User: A loop phenylalanine stands out at this site on the flavin reductase of Krasilnikovia cinnamomea. What surrounds it?

The target: MTASSPDEHVGQRPTWLCRACAQPWPCPDARRELLQEFQGFTSVLTIYLSAQMCEAIQDFALHHDAPPPNLYQRFLGWVRSPESGEEPSA

The starting nanobody: DVQLVESGGGLVQAGGSLGLSCAASGTVFNGFLPGWYRQAPGKQREMVATSSDDGGTRYADSAKGRFTISRDNAKNTVYLQMNSLKPEDTAVYYCNYLRIFPGGRFRRYWGQGTQVTVSS

Modelled complex:
Amino acid sequence: MTASSPDEHVGQRPTWLCRACAQPWPCPDARRELLQEFQGFTSVLTIYLSAQMCEAIQDFALHHDAPPPNLYQRFLGWVRSPESGEEPSA
Amino acid sequence: DVQLVESGGGLVQAGGSLGLSCAASGTVFNGFLPGWYRQAPGKQREMVATSSDDGGTRYADSAKGRFTISRDNAKNTVYLQMNSLKPEDTAVYYCNYLRIFPGGRFRRYWGQGTQVTVSS
Repeated sequence: MTASSPDEHVGQRPTWLCRACAQPWPCPDARRELLQEFQGFTSVLTIYLSAQMCEAIQDFALHHDAPPPNLYQRFLGWVRSPESGEEPSA
Repeated sequence: DVQLVESGGGLVQAGGSLGLSCAASGTVFNGFLPGWYRQAPGKQREMVATSSDDGGTRYADSAKGRFTISRDNAKNTVYLQMNSLKPEDTAVYYCNYLRIFPGGRFRRYWGQGTQVTVSS
């Protein structure tokens, strides 16, 4: 277990398994990184993840794989759009 | 690699104002959280303000009401207007943004920083 050749937790297309850990992307590590990098802008993160889900659906259809169930929960359900009481400034 | 060029730093007296700008060469800021962080000597770098092209803005508690982030997408430039400056605002100010690559990879890019010094 070494970081001498760091693998990023990114989704390999067309399978959408994580390149680093082989779990379905977004894997737990990818989720933590995404939450940190999007700095609480959950609407922006949701838009990004929706686009990724659409690409995954297309890849699954193109390769004749039955799409896994609950793709919405997998890609978006963990984001938990919190009502923080914080408003985007206009 | 994309270059970020900060400008507008300098020496200002407490209570004064200063405007910072950050231009990105060949890069579009839209949708990827351009913003400002600062680092005072001996302290960790902290977020000051972050902008979303369509979503809004976020400010550190220490900046709310005094600092305003804005952007000009035609010029690939983000601004930080700092009013009512205090000696505690003395720091190197860094602009940054989040870049996303194909396959879901992302990376935050940083400028070289511009010094802001607030004297009493």

Expert: That is the target's F41, near loop residue Q39 and helical E37, F38 and Y48. Numbering is sequential along each chain, not an antibody scheme. All structures and binding changes here are computed, not measured. Each variant makes replacements in the nanobody and is compared with the reference, the best design so far.

User: L98 in CDR3 lies against the target's E37 and F38. What does L98P do?

Expert: It is predicted to weaken binding. No reliable pose emerges; proline probably loses leucine's reach and constrains the backbone.

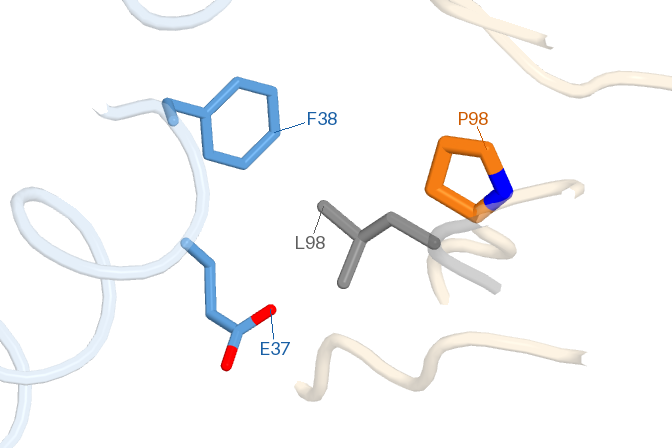
L98P beside target E37 and F38, with the old side chain gray, the new one orange and target residues blue. Only one of the repeated predictions is pictured each time, with dashes for its possible hydrogen bonds; some don't hold up in repeat predictions, and the text doesn't count them.

User: And G31S with G104N? G31 has no steady contact, while G104's backbone hydrogen-bonds to target Y48.

Expert: Predicted binding is about the same, though the pose is too uncertain to interpret.

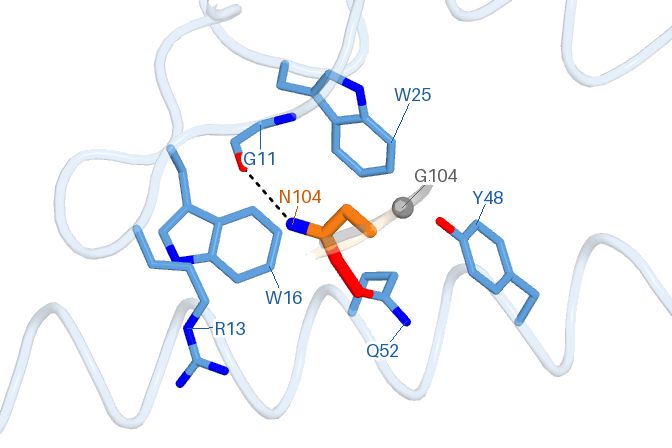
G104N with target G11, W25, Y48 and Q52.

User: What about G55F, at a position without steady contact, plus L98T, at the leucine touching target E37 and F38?

Expert: The pair is predicted to weaken binding, with no dependable pose. Losing leucine's nonpolar bulk may matter, but G55F could contribute.

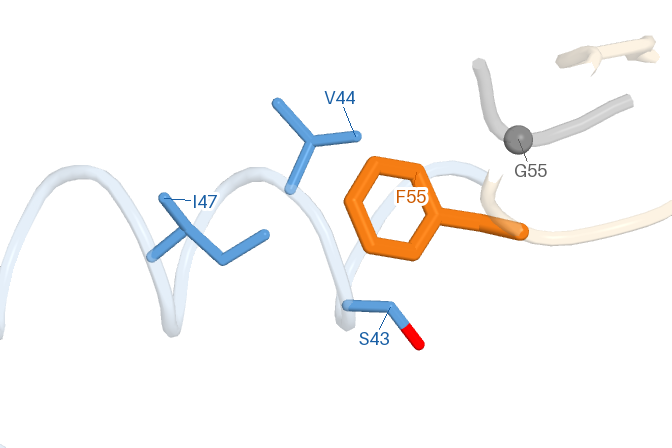
G55F near target S43, V44 and I47.

User: S52 in CDR2 rests on target F41. How does S52G fare?

Expert: Predicted binding hardly moves. Glycine only grazes F41, and binder T50 loses its hydrogen bond to target Q39. Binder D54 now meets target V44, perhaps compensating.

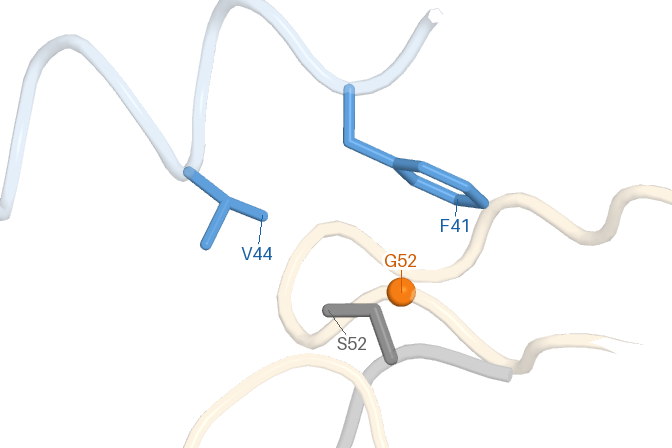
S52G with target F41 and V44.

User: What of F32L with F106R? F32 in CDR1 has no steady contact; F106 in CDR3 touches target E33, L34 and E37.

Expert: Together they are predicted to strengthen binding greatly, and this variant becomes the reference. L32 brushes target F38 and V44. R106 lies against target L34, E37, F38 and Y48, hydrogen-bonds to Y48 and forms a salt bridge with E37, while binder R108 loses its own. Arginine plausibly suits this acidic, partly nonpolar patch, though neither replacement is tested alone.

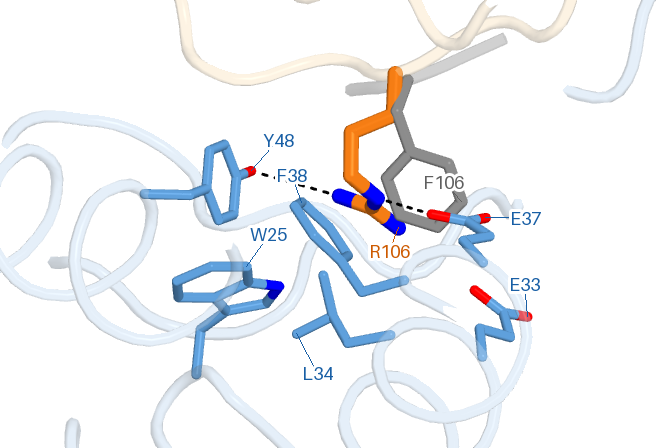
F106R among target E33, L34, E37, F38 and Y48.

User: G103 only skims target Q52. What happens with G103E?

Expert: The prediction is essentially unchanged. Glutamate just brushes target G11, apparently finding no partner for its charge, and binder R106 leaves target F38.

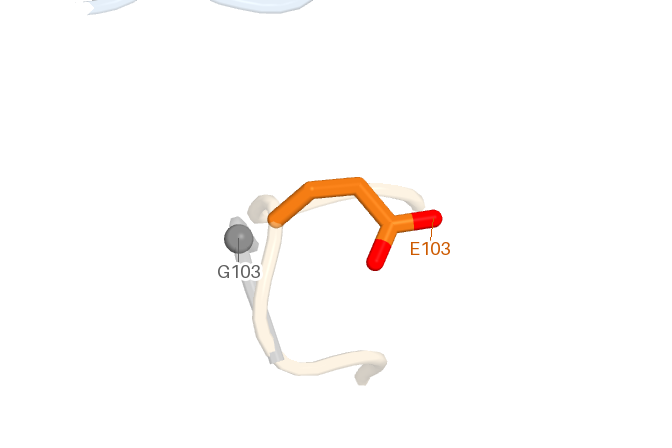
G103E, with no target residue close enough to draw.

User: Suppose F29T, where there is no steady contact, accompanies S52G, at the serine on target F41?

Expert: This is predicted to weaken binding. T29 stays clear and G52 grazes F41. Despite gains elsewhere, binder R106 loses target F38 and Y48. S52G was neutral on the earlier reference, so F29T or the changed context may be responsible.

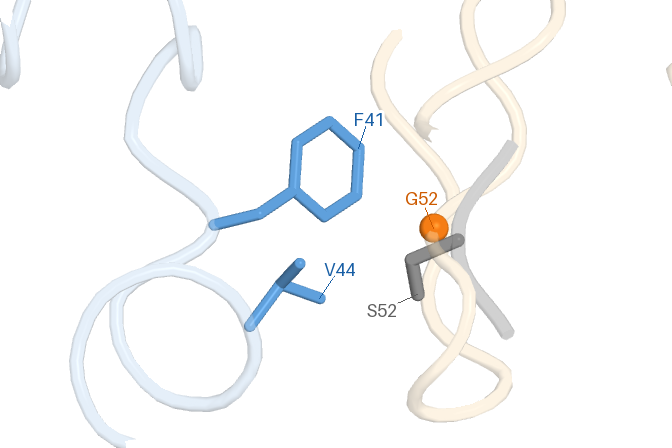
S52G beside target F41 and V44.

User: And L98I with R106G? L98 touches target F38, and R106 reaches target L34, E37, F38 and Y48.

Expert: Predicted binding weakens sharply, and no pose is trustworthy. Removing arginine's charge and bulk is a likely cause, but isoleucine may also fit poorly.

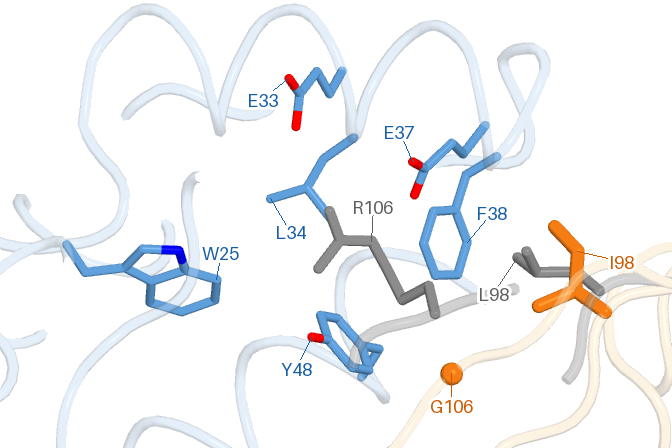
R106G and L98I laid onto the earlier design's pose, near target L34, E37, F38 and Y48.

User: R105 lightly touches target E8 and V10. How about R105F?

Expert: It is predicted to weaken binding. The ring settles on V10, but the pose shifts and binder R106 loses target F38 and Y48. New contacts from binder L98, I100 and F101 apparently do not compensate.

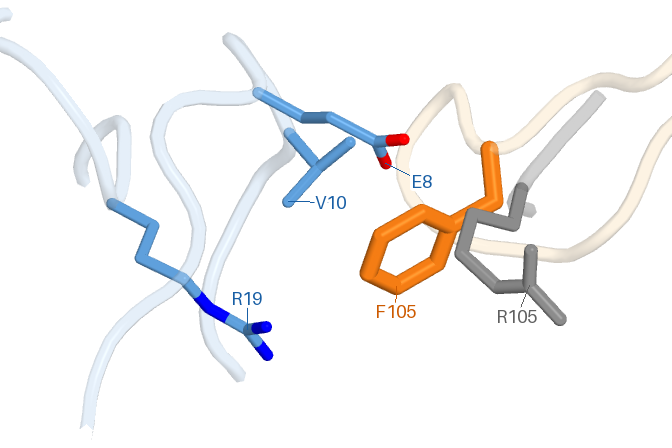
R105F with target E8, V10 and R19.

User: G56 in CDR2 grazes target F41. What does G56R do?

Expert: Predicted binding stays level. Arginine lies on F41 and forms a salt bridge with target E86, which may be too mobile, near the chain's end, to help.

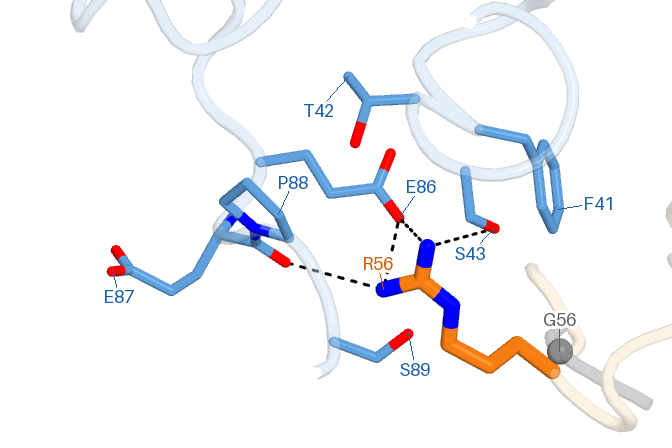
G56R near target F41 and E86.

User: And G56Y at that same light contact, with V28I, where there is no steady one?

Expert: No appreciable change is predicted. Y56 rests on target F41 and I28 stays clear, suggesting that extra coverage of F41 adds little.

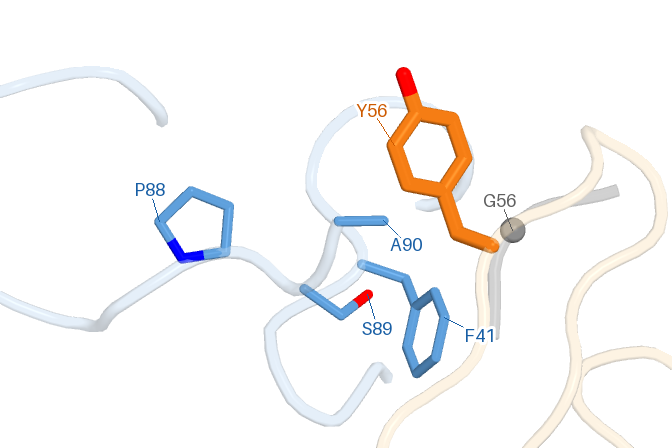
G56Y near target F41, P88 and S89.

User: L33 in CDR1 contacts target F38, F41 and V44. What about L33V?

Expert: A large weakening of binding is predicted. The pose becomes unreliable; valine is probably too short to span this hydrophobic cluster.

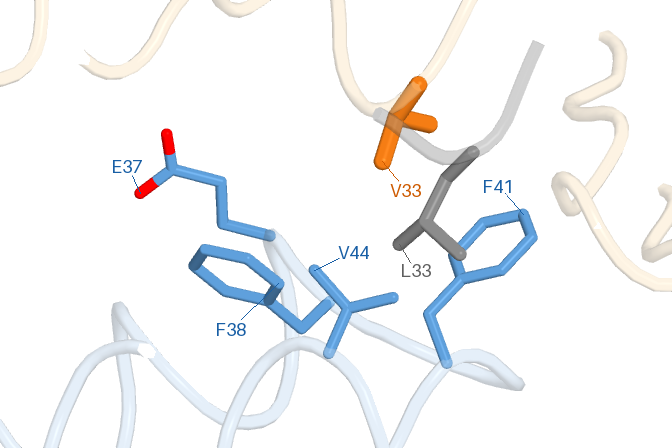
L33V among target F38, F41 and V44.

User: I100 in CDR3 leans on target Y48. How does I100V fare?

Expert: It is predicted to strengthen binding markedly and becomes the reference, retaining F32L and F106R. The pose shifts: V100 touches target F38 and Y48, binder L32 settles on target F38 and V44, and binder L98 regains target E37. Binder R106 gives up F38 and Y48. The smaller side chain may let the surfaces seat more closely.

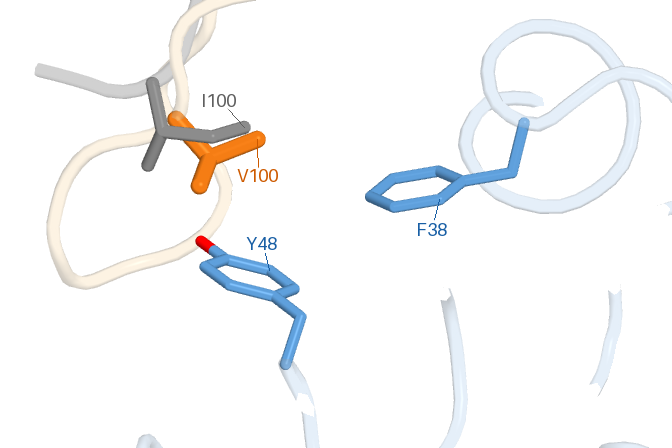
I100V with target F38 and Y48.

User: What about F101Y with R108S? F101's backbone hydrogen-bonds to target Y48, while R108 holds target E37 by a salt bridge and a hydrogen bond to its backbone.

Expert: They are predicted to weaken binding substantially. Y101 only skims target Y48 and Q52, S108 has no steady contact, and binder V100 leaves target F38. Losing the grip on E37 is a plausible cause, though the effects cannot be separated.

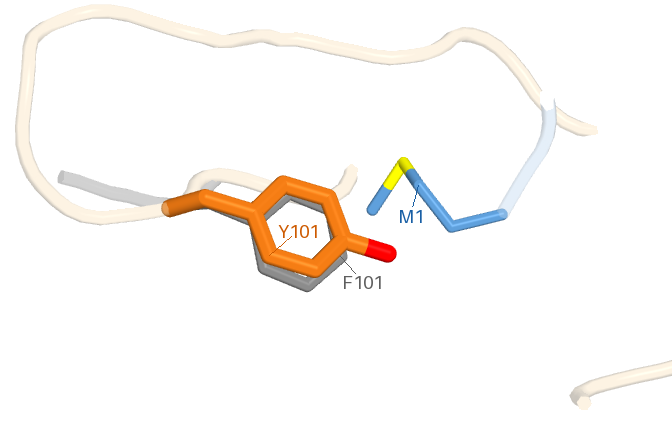
F101Y near target M1.

User: G104's backbone hydrogen-bonds to target Y48. What does G104S do?

Expert: Weaker binding is predicted. Serine instead bonds to target G11's backbone and touches target W25, while binder F101 and V100 lose target Y48 and F38, respectively. The loop seems to rearrange unfavorably, although the earlier, uncertain G104N variant showed no penalty.

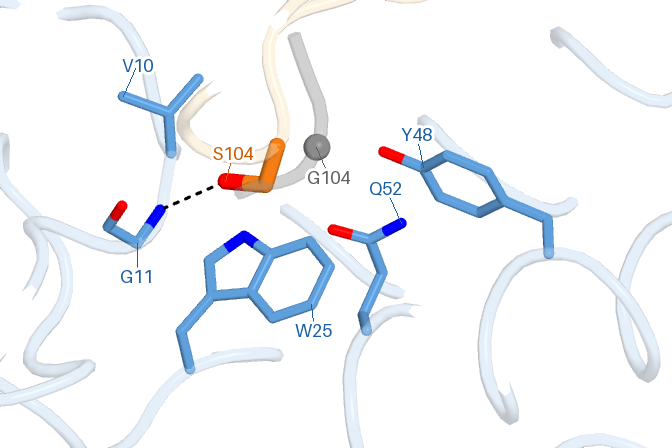
G104S with target G11, W25 and Y48.

User: And L33I with G103F? L33 spans target F38, F41 and V44; G103's backbone hydrogen-bonds to target G11 and Q52.

Expert: The combination is predicted to weaken binding. F103 keeps those bonds and adds packing against target G11, R13 and W16, but I33 merely brushes F41. That loss probably outweighs the gain.

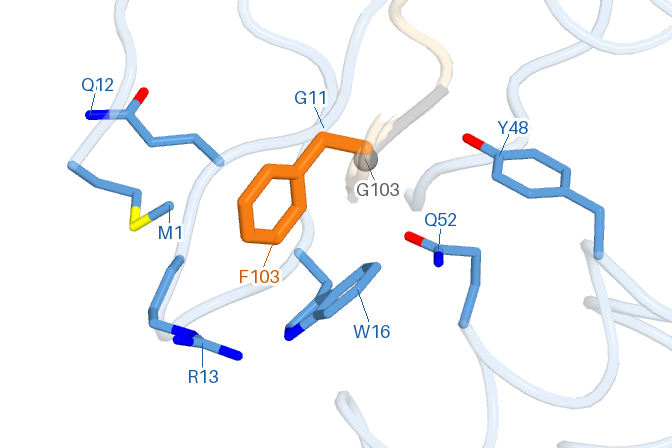
G103F among target G11, R13, W16 and Q52.

User: How about G103D with R106Y? G103 bonds to target G11 and Q52, and R106 forms salt bridges with target E33 and E37.

Expert: Binding is predicted to weaken. The pose shifts, D103 has no steady contact, and binder L32 and V100 leave target F38. Y106 touches target L34 and E37 but cannot pair charges. Either replacement could be responsible.

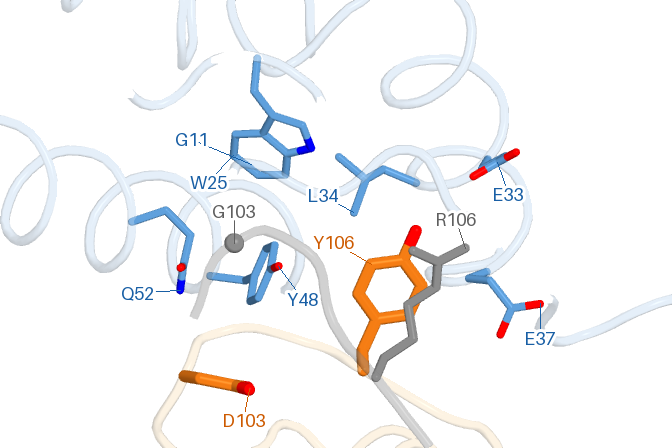
R106Y and G103D with target G11, E33, L34, E37 and Q52.

User: What does L33Q do to the leucine spanning target F38, F41 and V44?

Expert: It is predicted to weaken binding severely. Glutamine keeps F41 and bonds to target E37's backbone, but loses F38 and V44; binder L98 also leaves F38. A polar amide seems a poor substitute in this cluster.

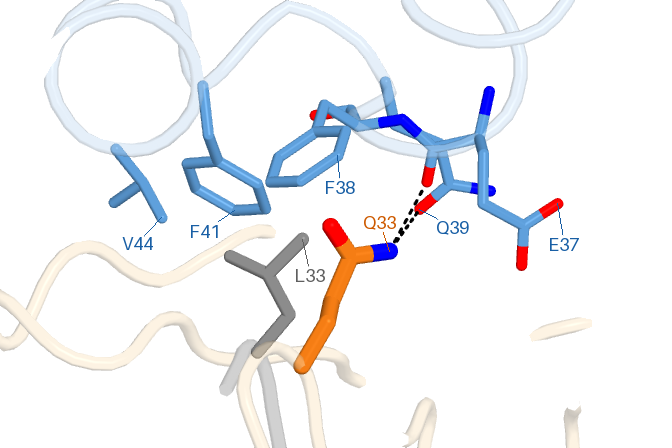
L33Q with target E37, F38, F41 and V44.

User: Which design is best overall?

Expert: The one carrying F32L, I100V and F106R, with a confidently modelled interface and much stronger predicted binding than the start.

Its sequence: DVQLVESGGGLVQAGGSLGLSCAASGTVFNGLLPGWYRQAPGKQREMVATSSDDGGTRYADSAKGRFTISRDNAKNTVYLQMNSLKPEDTAVYYCNYLRVFPGGRRRRYWGQGTQVTVSS

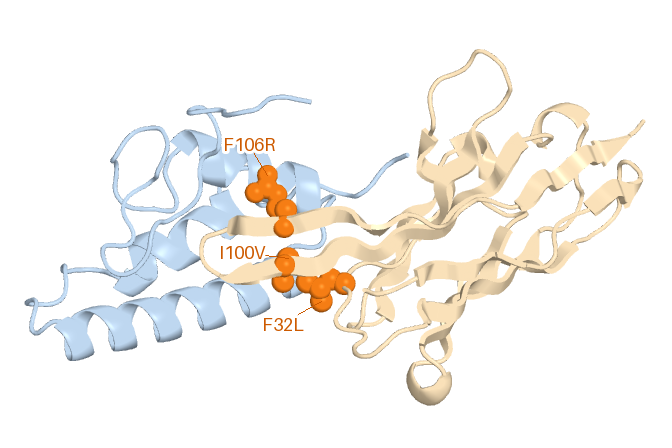
The final complex, target pale blue and binder pale orange, with side chains that differ from the start as orange spheres.

User: What does this target want from a binder?

Expert: The predictions favor well-fitted aliphatic side chains against the target's F38, F41, V44 and Y48: leucine at binder positions 33 and 98, valine at 100, and probably leucine at 32. They favor arginine at binder 106 and 108, facing the target's acidic E33 and E37, although that evidence comes from paired replacements.

Around this core, binder Y37 and T50 hydrogen-bond to target Q39, while the backbone of binder 101, 103 and 104 engages target G11, Y48 and Q52. Glycine is the safest choice at 104.

The predictions argue against shortening, beta-branching or adding polarity at binder 33, against proline at 98, and against phenylalanine at 105. Added contacts at the rim, as at binder 56, bring no predicted gain.